Ribosome-binding factor A is a bacterial protein that assists the maturation of the small ribosomal subunit. Its site combined arginine-rich helical surfaces, small hydrophobic side chains and a neighboring loop. The binder was a 72-residue minibinder, altered by swaps to the best design so far, called the parent. Every structure and binding outcome here was a prediction from modeling, and none was measured.

Target sequence: MGQVMGVSAKRHQRVADAIQEALAEILRRVKDPRVGMAAVTGVELSPDLRHARVRISVIGDEAERQRTMEGLEHARGFIRSELGRAVRLRHVPELDFRLDDSAAYSVRIAQILREIRPSDDVSAPGPDRAEASREEDAH

Starting binder sequence: SPPIDIADLFSEEDPEELVEEVLENENDELVDRYIREIRELINPDDPDYPRYMRALAEYRRRIEELLARRRQ

In silico complex, binder last:
Amino acid sequence: MGQVMGVSAKRHQRVADAIQEALAEILRRVKDPRVGMAAVTGVELSPDLRHARVRISVIGDEAERQRTMEGLEHARGFIRSELGRAVRLRHVPELDFRLDDSAAYSVRIAQILREIRPSDDVSAPGPDRAEASREEDAH
Amino acid sequence: SPPIDIADLFSEEDPEELVEEVLENENDELVDRYIREIRELINPDDPDYPRYMRALAEYRRRIEELLARRRQ
Repeated sequence: MGQVMGVSAKRHQRVADAIQEALAEILRRVKDPRVGMAAVTGVELSPDLRHARVRISVIGDEAERQRTMEGLEHARGFIRSELGRAVRLRHVPELDFRLDDSAAYSVRIAQILREIRPSDDVSAPGPDRAEASREEDAH
Repeated sequence: SPPIDIADLFSEEDPEELVEEVLENENDELVDRYIREIRELINPDDPDYPRYMRALAEYRRRIEELLARRRQ
């Protein structure tokens, strides 16, 4: 019943899952200060393997979400280069980062769980919430 | 984490699953398509390319053997 995926579709999904796993690790190494607490929640890989839509869930308010997406776009070349080393495919897909709005409340839950795994990127530590004000960090 | 080895993705391919799909759909072209799809994943500049090509050839032989057995 629950579907029987054909062999080609199963392989396609395994490749997408491998890319998702690699991207999760690579995101931990992104140094851009705009990138907050973000997680890869899904990867949709095109049939020709040349494009990947990467769904990103971000912990924080709308400003933190926007800053994170801007940081990821700035780091896209680095991320894609690292992906090429990690998966060794014939084609390294172009990456299209998309905010996963449907996960807004799940992001709070994921933040709690991620505190057990300190390797997640945290770009704005401080006595106050960093996304609240950059000027608080200046003093 | 270590680079993802295409052989690991390939080792999860069960030749009997493809054989079942070929028989259910009465479509032997699926074998050629399947082999092409795997080959298109592999970077020809990968130092392991000869190993991957030998594994793919062996996988194809196994599929053909299973198909012959299922059709007797």

The first trial gave the binder tyrosine in place of Pro3 and aspartate in place of Glu40, and predicted binding went down. Pro3, in the opening loop, had rested against the target's Arg88; tyrosine kept that contact, added a hydrogen bond to it and reached the target's Ala86. In the third helix, Asp40 retained a backbone hydrogen bond to the target's Arg90 but lost the salt bridge, plausibly because aspartate is one carbon shorter. Neither swap could be blamed alone.

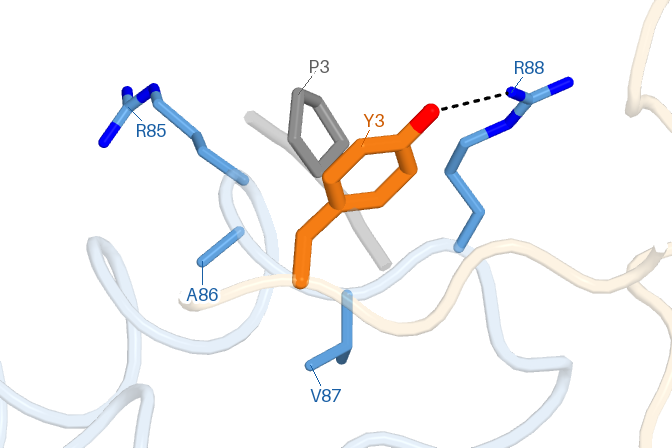
Tyrosine in place of Pro3 near the target's Ala86 and Arg88, with the old side chain gray, the new one orange and target residues blue. The close-ups each come from a single predicted structure, whose polar contacts are dashed; the discussion ignores those that don't recur across predictions.

With asparagine in place of Leu9 and phenylalanine in place of Pro44, the binder was predicted to bind far less readily, and the model could not place it reliably. Leu9, in the first helix, had lain against the target's Arg14, and Pro44, in a loop, against the target's Arg90. An arginine's hydrocarbon stem offers a surface that may suit leucine better than a polar amide, while removing proline may have loosened the loop.

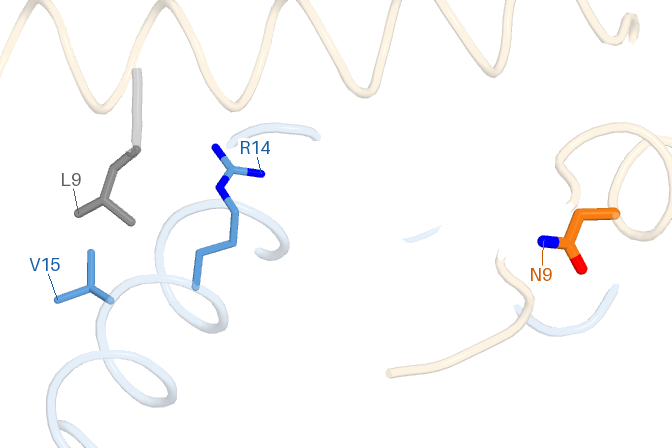
Asparagine in place of Leu9, laid onto the parent's pose, near the target's Arg14 and Val15.

Alanine in place of Val19 together with aspartate in place of Arg39 was predicted to reduce affinity relative to the parent. Position 19, in the second helix, made no lasting target contact in either form. Asp39 kept its backbone hydrogen bond to the target's Arg90 and added a salt bridge, but the binder's Glu40 lost its own. The charge pair had merely moved, and the smaller residue at 19 may have weakened the binder's fold.

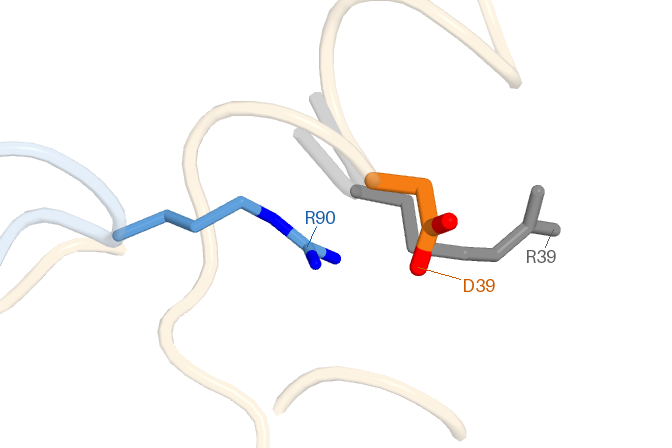
Aspartate in place of Arg39 beside the target's Arg90.

What asparagine in place of Pro3 and asparagine in place of Leu41 did was sharply reduce predicted binding, leaving no dependable model of the complex. Leu41, in the third helix, had nestled among the target's Arg11, Val15, Leu49 and Leu89 while exchanging a backbone hydrogen bond with Arg90. A polar amide in that largely greasy recess seemed the likelier cause, although the binder's position 3 had changed too.

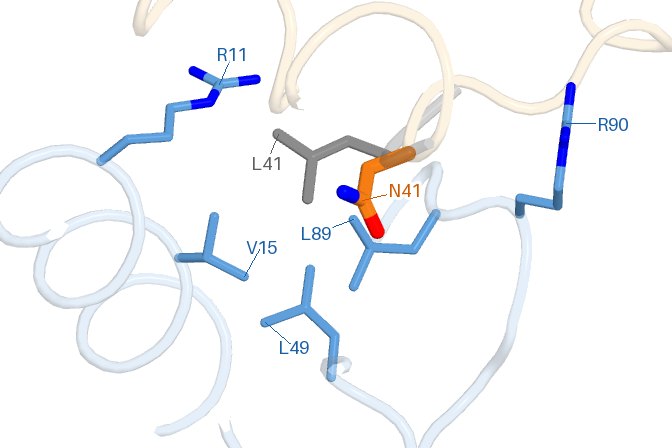
Asparagine in place of Leu41 among the target's Arg11, Val15, Leu49, Leu89 and Arg90.

The variant with leucine in place of Tyr34 and tyrosine in place of Ile38 showed a large loss of predicted affinity, and its position on the target became uncertain. Tyr34 had covered the target's Val7 and Arg11, and Ile38, one helical turn along, had also met Arg11. Moving the aromatic ring along the helix may have left a gap at one position and crowded the other.

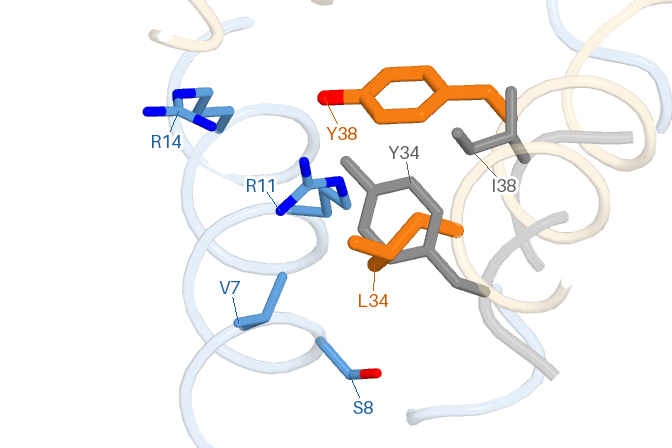
Leucine in place of Tyr34 and tyrosine in place of Ile38 near the target's Val7, Ser8, Arg11 and Arg14.

When the binder received aspartate in place of Pro2 and lysine in place of Glu21, predicted binding fell steeply and no trustworthy pose emerged. Pro2 had only grazed the target's Ala86, whereas Glu21, in the second helix, had hydrogen-bonded to the backbone of the target's Val7. Lysine cannot accept such a bond and brings positive charge toward an already basic surface, which offered a plausible explanation.

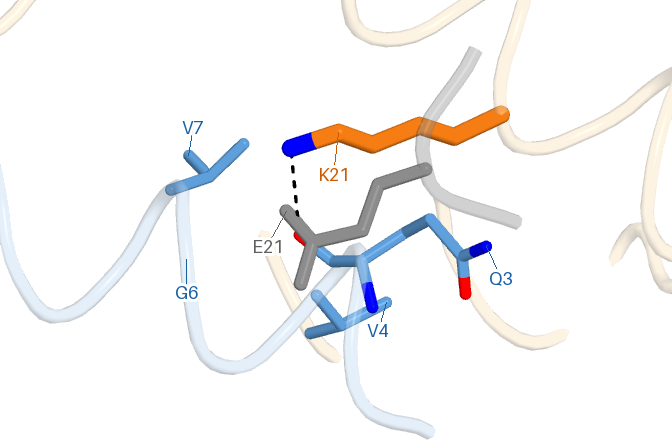
Lysine in place of Glu21 near the target's Gly6 and Val7.

Carrying arginine in place of Pro3 and leucine in place of Ile38, the binder was expected to bind less readily. Arg3 gave up proline's contact with the target's Arg88, settling against Ala22 and forming a backbone hydrogen bond with Ala86. Leu38 met the target's Arg11 as isoleucine had. These contacts did not explain the decline.

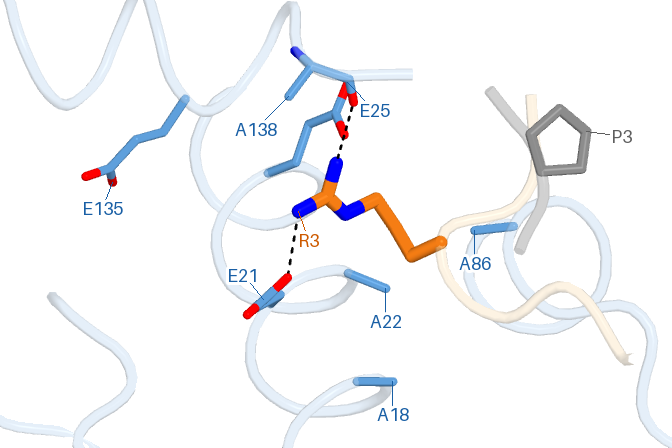
Arginine in place of Pro3, with the old binder laid onto the new pose, near the target's Glu21, Ala22 and Ala86.

Glycine in place of Glu26 with glutamate in place of Arg39 was predicted to leave affinity close to the parent's, and the parent was retained. Position 26, in a loop, stayed clear of the target. Glu39 held the target's Arg90 through its backbone, just as arginine had, which suggested why even a charge reversal was tolerated.

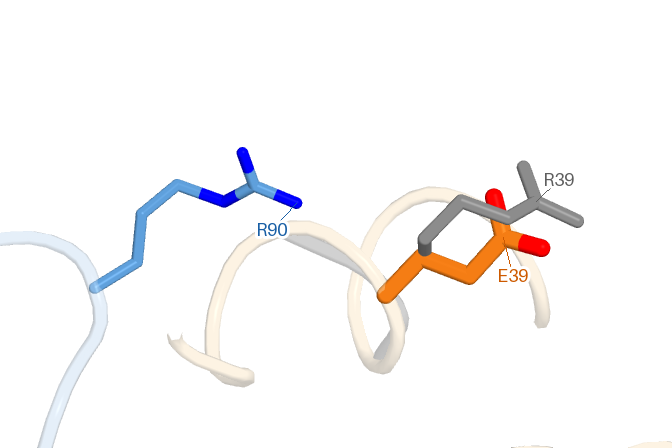
Glutamate in place of Arg39 beside the target's Arg90.

The effect of tryptophan in place of Ile4 and glutamate in place of Pro44 was to cut predicted binding severely. Trp4, in the opening loop, still touched the target's Ala18 and Val87, but the backbone hydrogen bond to Ala86 disappeared, as did the contact of the binder's Pro3 with the target's Arg88. The bulky ring may have displaced the loop. Glu44 traded proline's packing against the target's Arg90 for a salt bridge, while the binder's Glu40 lost its own, so again a new charge pair only replaced an old one.

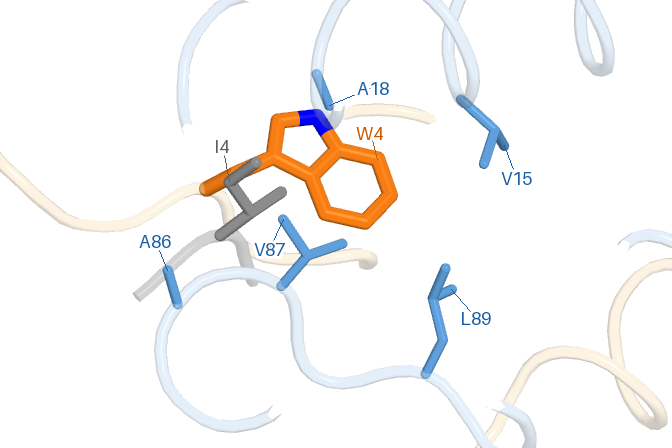
Tryptophan in place of Ile4 near the target's Val15, Ala18, Ala86, Val87 and Leu89.

The variant with tyrosine in place of Pro3 and leucine in place of Phe10 showed a gain in predicted affinity and became the parent. Tyr3 now lay across the target's Glu21, Ala22 and Ala86, and took over the backbone hydrogen bond to Ala86 from the binder's Ile4. The binder's Ile4 also reached the target's Leu89 and its Leu9 reached Arg11, although its Glu13 lost a salt bridge to Arg14. Position 10, in the first helix, had no persistent target contact. Since the same tyrosine had sat differently in the first trial, Leu10 may have helped indirectly by letting the opening segment shift.

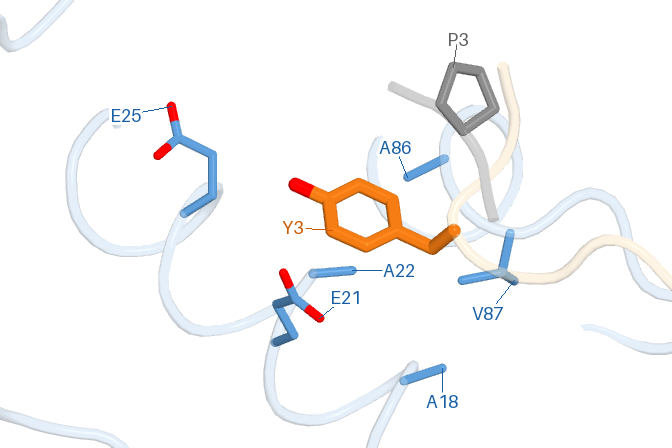
Tyrosine in place of Pro3, with the old binder laid onto the new pose, near the target's Ala18, Glu21, Ala22 and Ala86.

When this parent took valine in place of Ile38 and alanine in place of Asp48, predicted binding went down. Val38 still met the target's Arg11, but Ala48, in the fourth helix, could not keep aspartate's salt bridge with the target's Arg88. The binder's Tyr3 also lost its backbone hydrogen bond. The missing charge pair was a reasonable suspect.

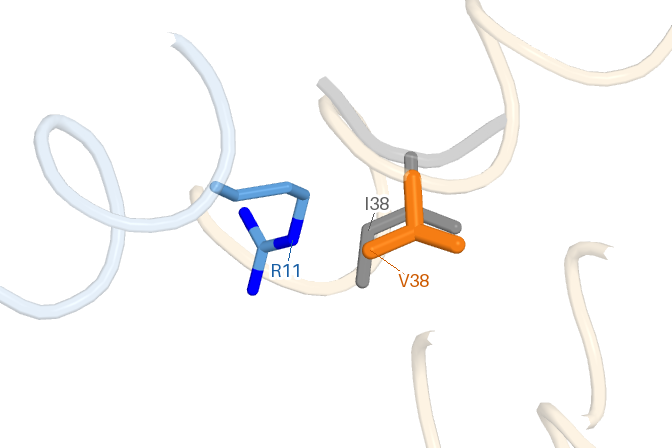
Valine in place of Ile38 beside the target's Arg11.

With leucine in place of Ile4 and aspartate in place of Glu40, the binder was predicted to bind much as before, and the parent stood. Leu4 kept the target's Ala18 and Val87 but let go of Val15 and Leu89, and Asp40 again lacked the salt bridge to the target's Arg90. The binder's Tyr3 and Glu21 also lost hydrogen bonds. The contacts did not show why these losses cost so little.

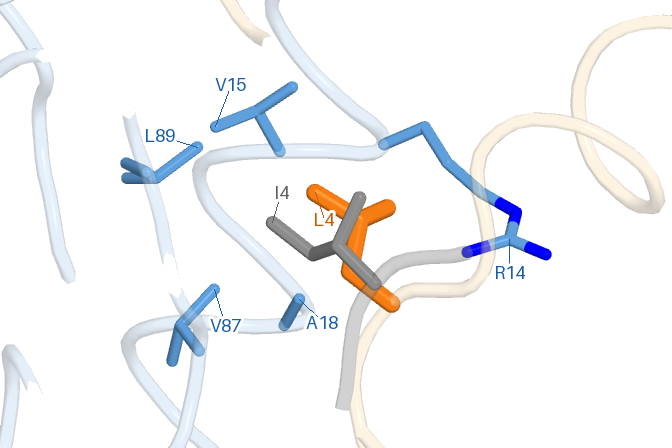
Leucine in place of Ile4 near the target's Val15, Ala18, Val87 and Leu89.

Valine in place of Ile38 combined with aspartate in place of Glu40 was predicted to roughly preserve affinity, so the parent was unchanged. Val38 only brushed the target's Arg11, and Asp40 held the target's Arg90 by its backbone alone. That salt bridge thus appeared dispensable in this parent. The tolerance of valine also pointed to the removal of Asp48 as the likelier cause of the earlier decline.

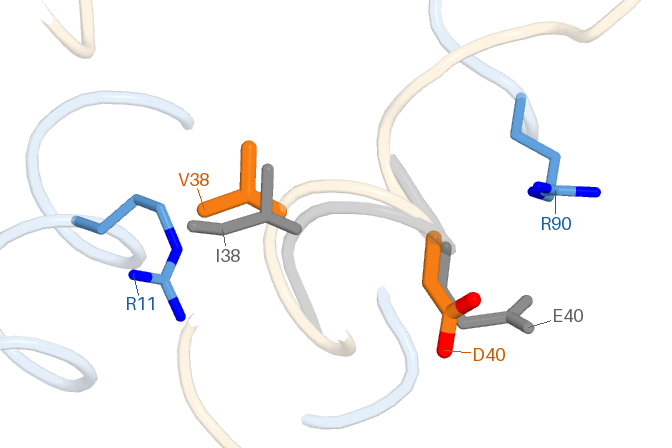
Aspartate in place of Glu40 and valine in place of Ile38 near the target's Arg90 and Arg11.

What asparagine in place of Pro2 and leucine in place of Ile4 did was boost predicted binding, and this variant became the parent. Asn2 leaned on the target's Arg88, as proline had in the preceding parent. Leu4 touched the target's Arg14, Val15, Ala18 and Val87, exchanging isoleucine's contact with Leu89 for one with Arg14. Leucine had brought no gain alongside Asp40, so a more flexible residue at position 2 may have helped it settle, although neither swap was tested alone.

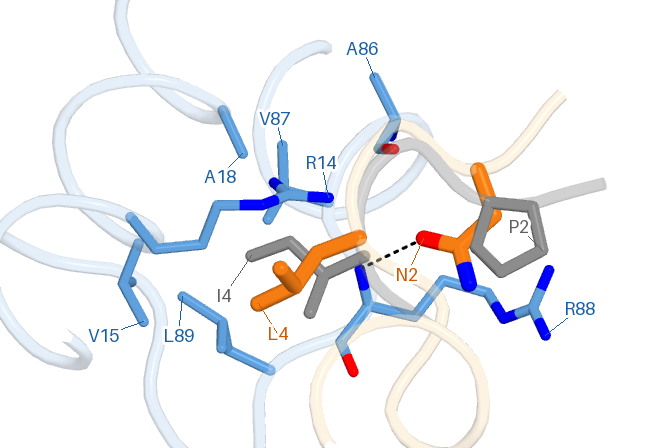
Leucine in place of Ile4 and asparagine in place of Pro2 near the target's Arg14, Val15, Ala18, Val87 and Arg88.

The variant with glutamate in place of Asp8 and methionine in place of Ala55 showed a loss of predicted affinity. Glu8, in the first helix, made only a glancing contact with the target's Arg14, and Met55, in the fourth, made no stable one. The harm seemed indirect: the binder's Leu4 left the target's Arg14, and its Asp48 lost the salt bridge to the target's Arg88.

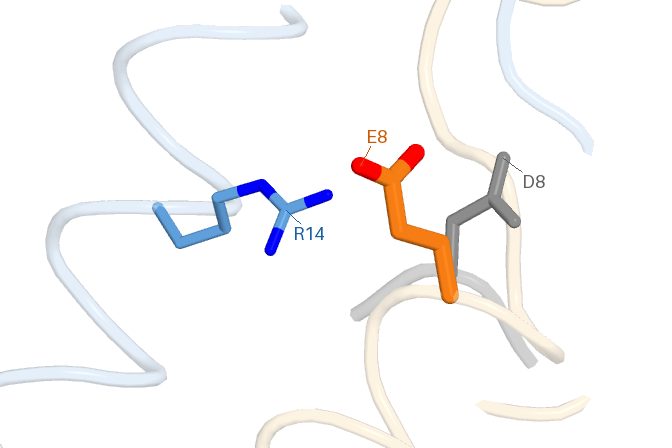
Glutamate in place of Asp8 beside the target's Arg14.

When the binder was given lysine in place of Glu12 and alanine in place of Leu41, predicted binding dropped heavily, with no reliable placement on the target. Glu12, in the first helix, had formed a salt bridge with the target's Arg14, which lysine would be expected to repel. Alanine probably left much of the recess at the target's Val15, Leu49 and Leu89 empty. Either could have sufficed.

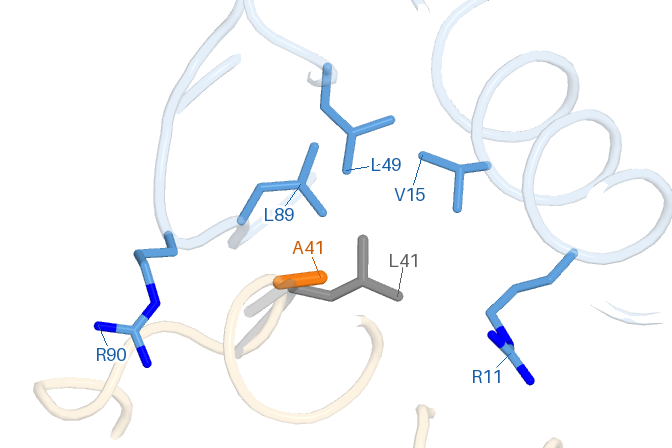
Alanine in place of Leu41, laid onto the parent's pose, among the target's Arg11, Val15, Leu49, Leu89 and Arg90.

The best design overall carried asparagine in place of Pro2, tyrosine in place of Pro3, leucine in place of Ile4 and leucine in place of Phe10. It was predicted to bind far better than the starting binder, with a confidently modeled interface.

Final binder sequence: SNYLDIADLLSEEDPEELVEEVLENENDELVDRYIREIRELINPDDPDYPRYMRALAEYRRRIEELLARRRQ

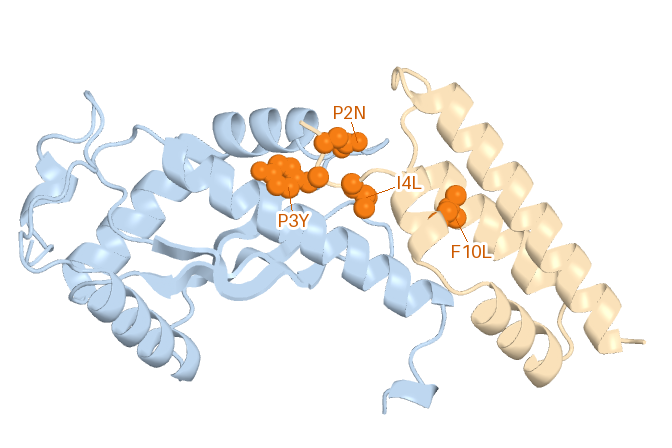
The whole final complex, with the target pale blue, the binder pale orange and the side chains that differ from the start as orange spheres.

Although swaps always came in pairs, the predictions favored a recognizable arrangement. It included leucine at binder position 41, filling the recess by the target's Val15, Leu49 and Leu89, and a medium aliphatic residue at 4, against the target's Ala18 and Val87. Tyrosine at binder position 3 covered the target's Ala22 and Ala86, and was favored in company with Leu10. The binder's Leu9, Tyr34, Ile38 and Pro44 supplied nonpolar surfaces for the target's Val7 and its arginines.

Around these contacts the predictions favored acids: the binder's Glu12 for the target's Arg14, Asp48 for Arg88, and Glu21 for the backbone of Val7. The binder's Glu13, Glu17, Glu37 and Asp46 also formed salt bridges but were never varied. Binder positions 39 and 40 held the target's Arg90 through their backbones and allowed some variety. The predictions disfavored variants with a small or polar residue at 41, a polar one at 9, bulky rings at 4 or 38, lysine at 12 or 21, or the loss of Pro44 or Asp48.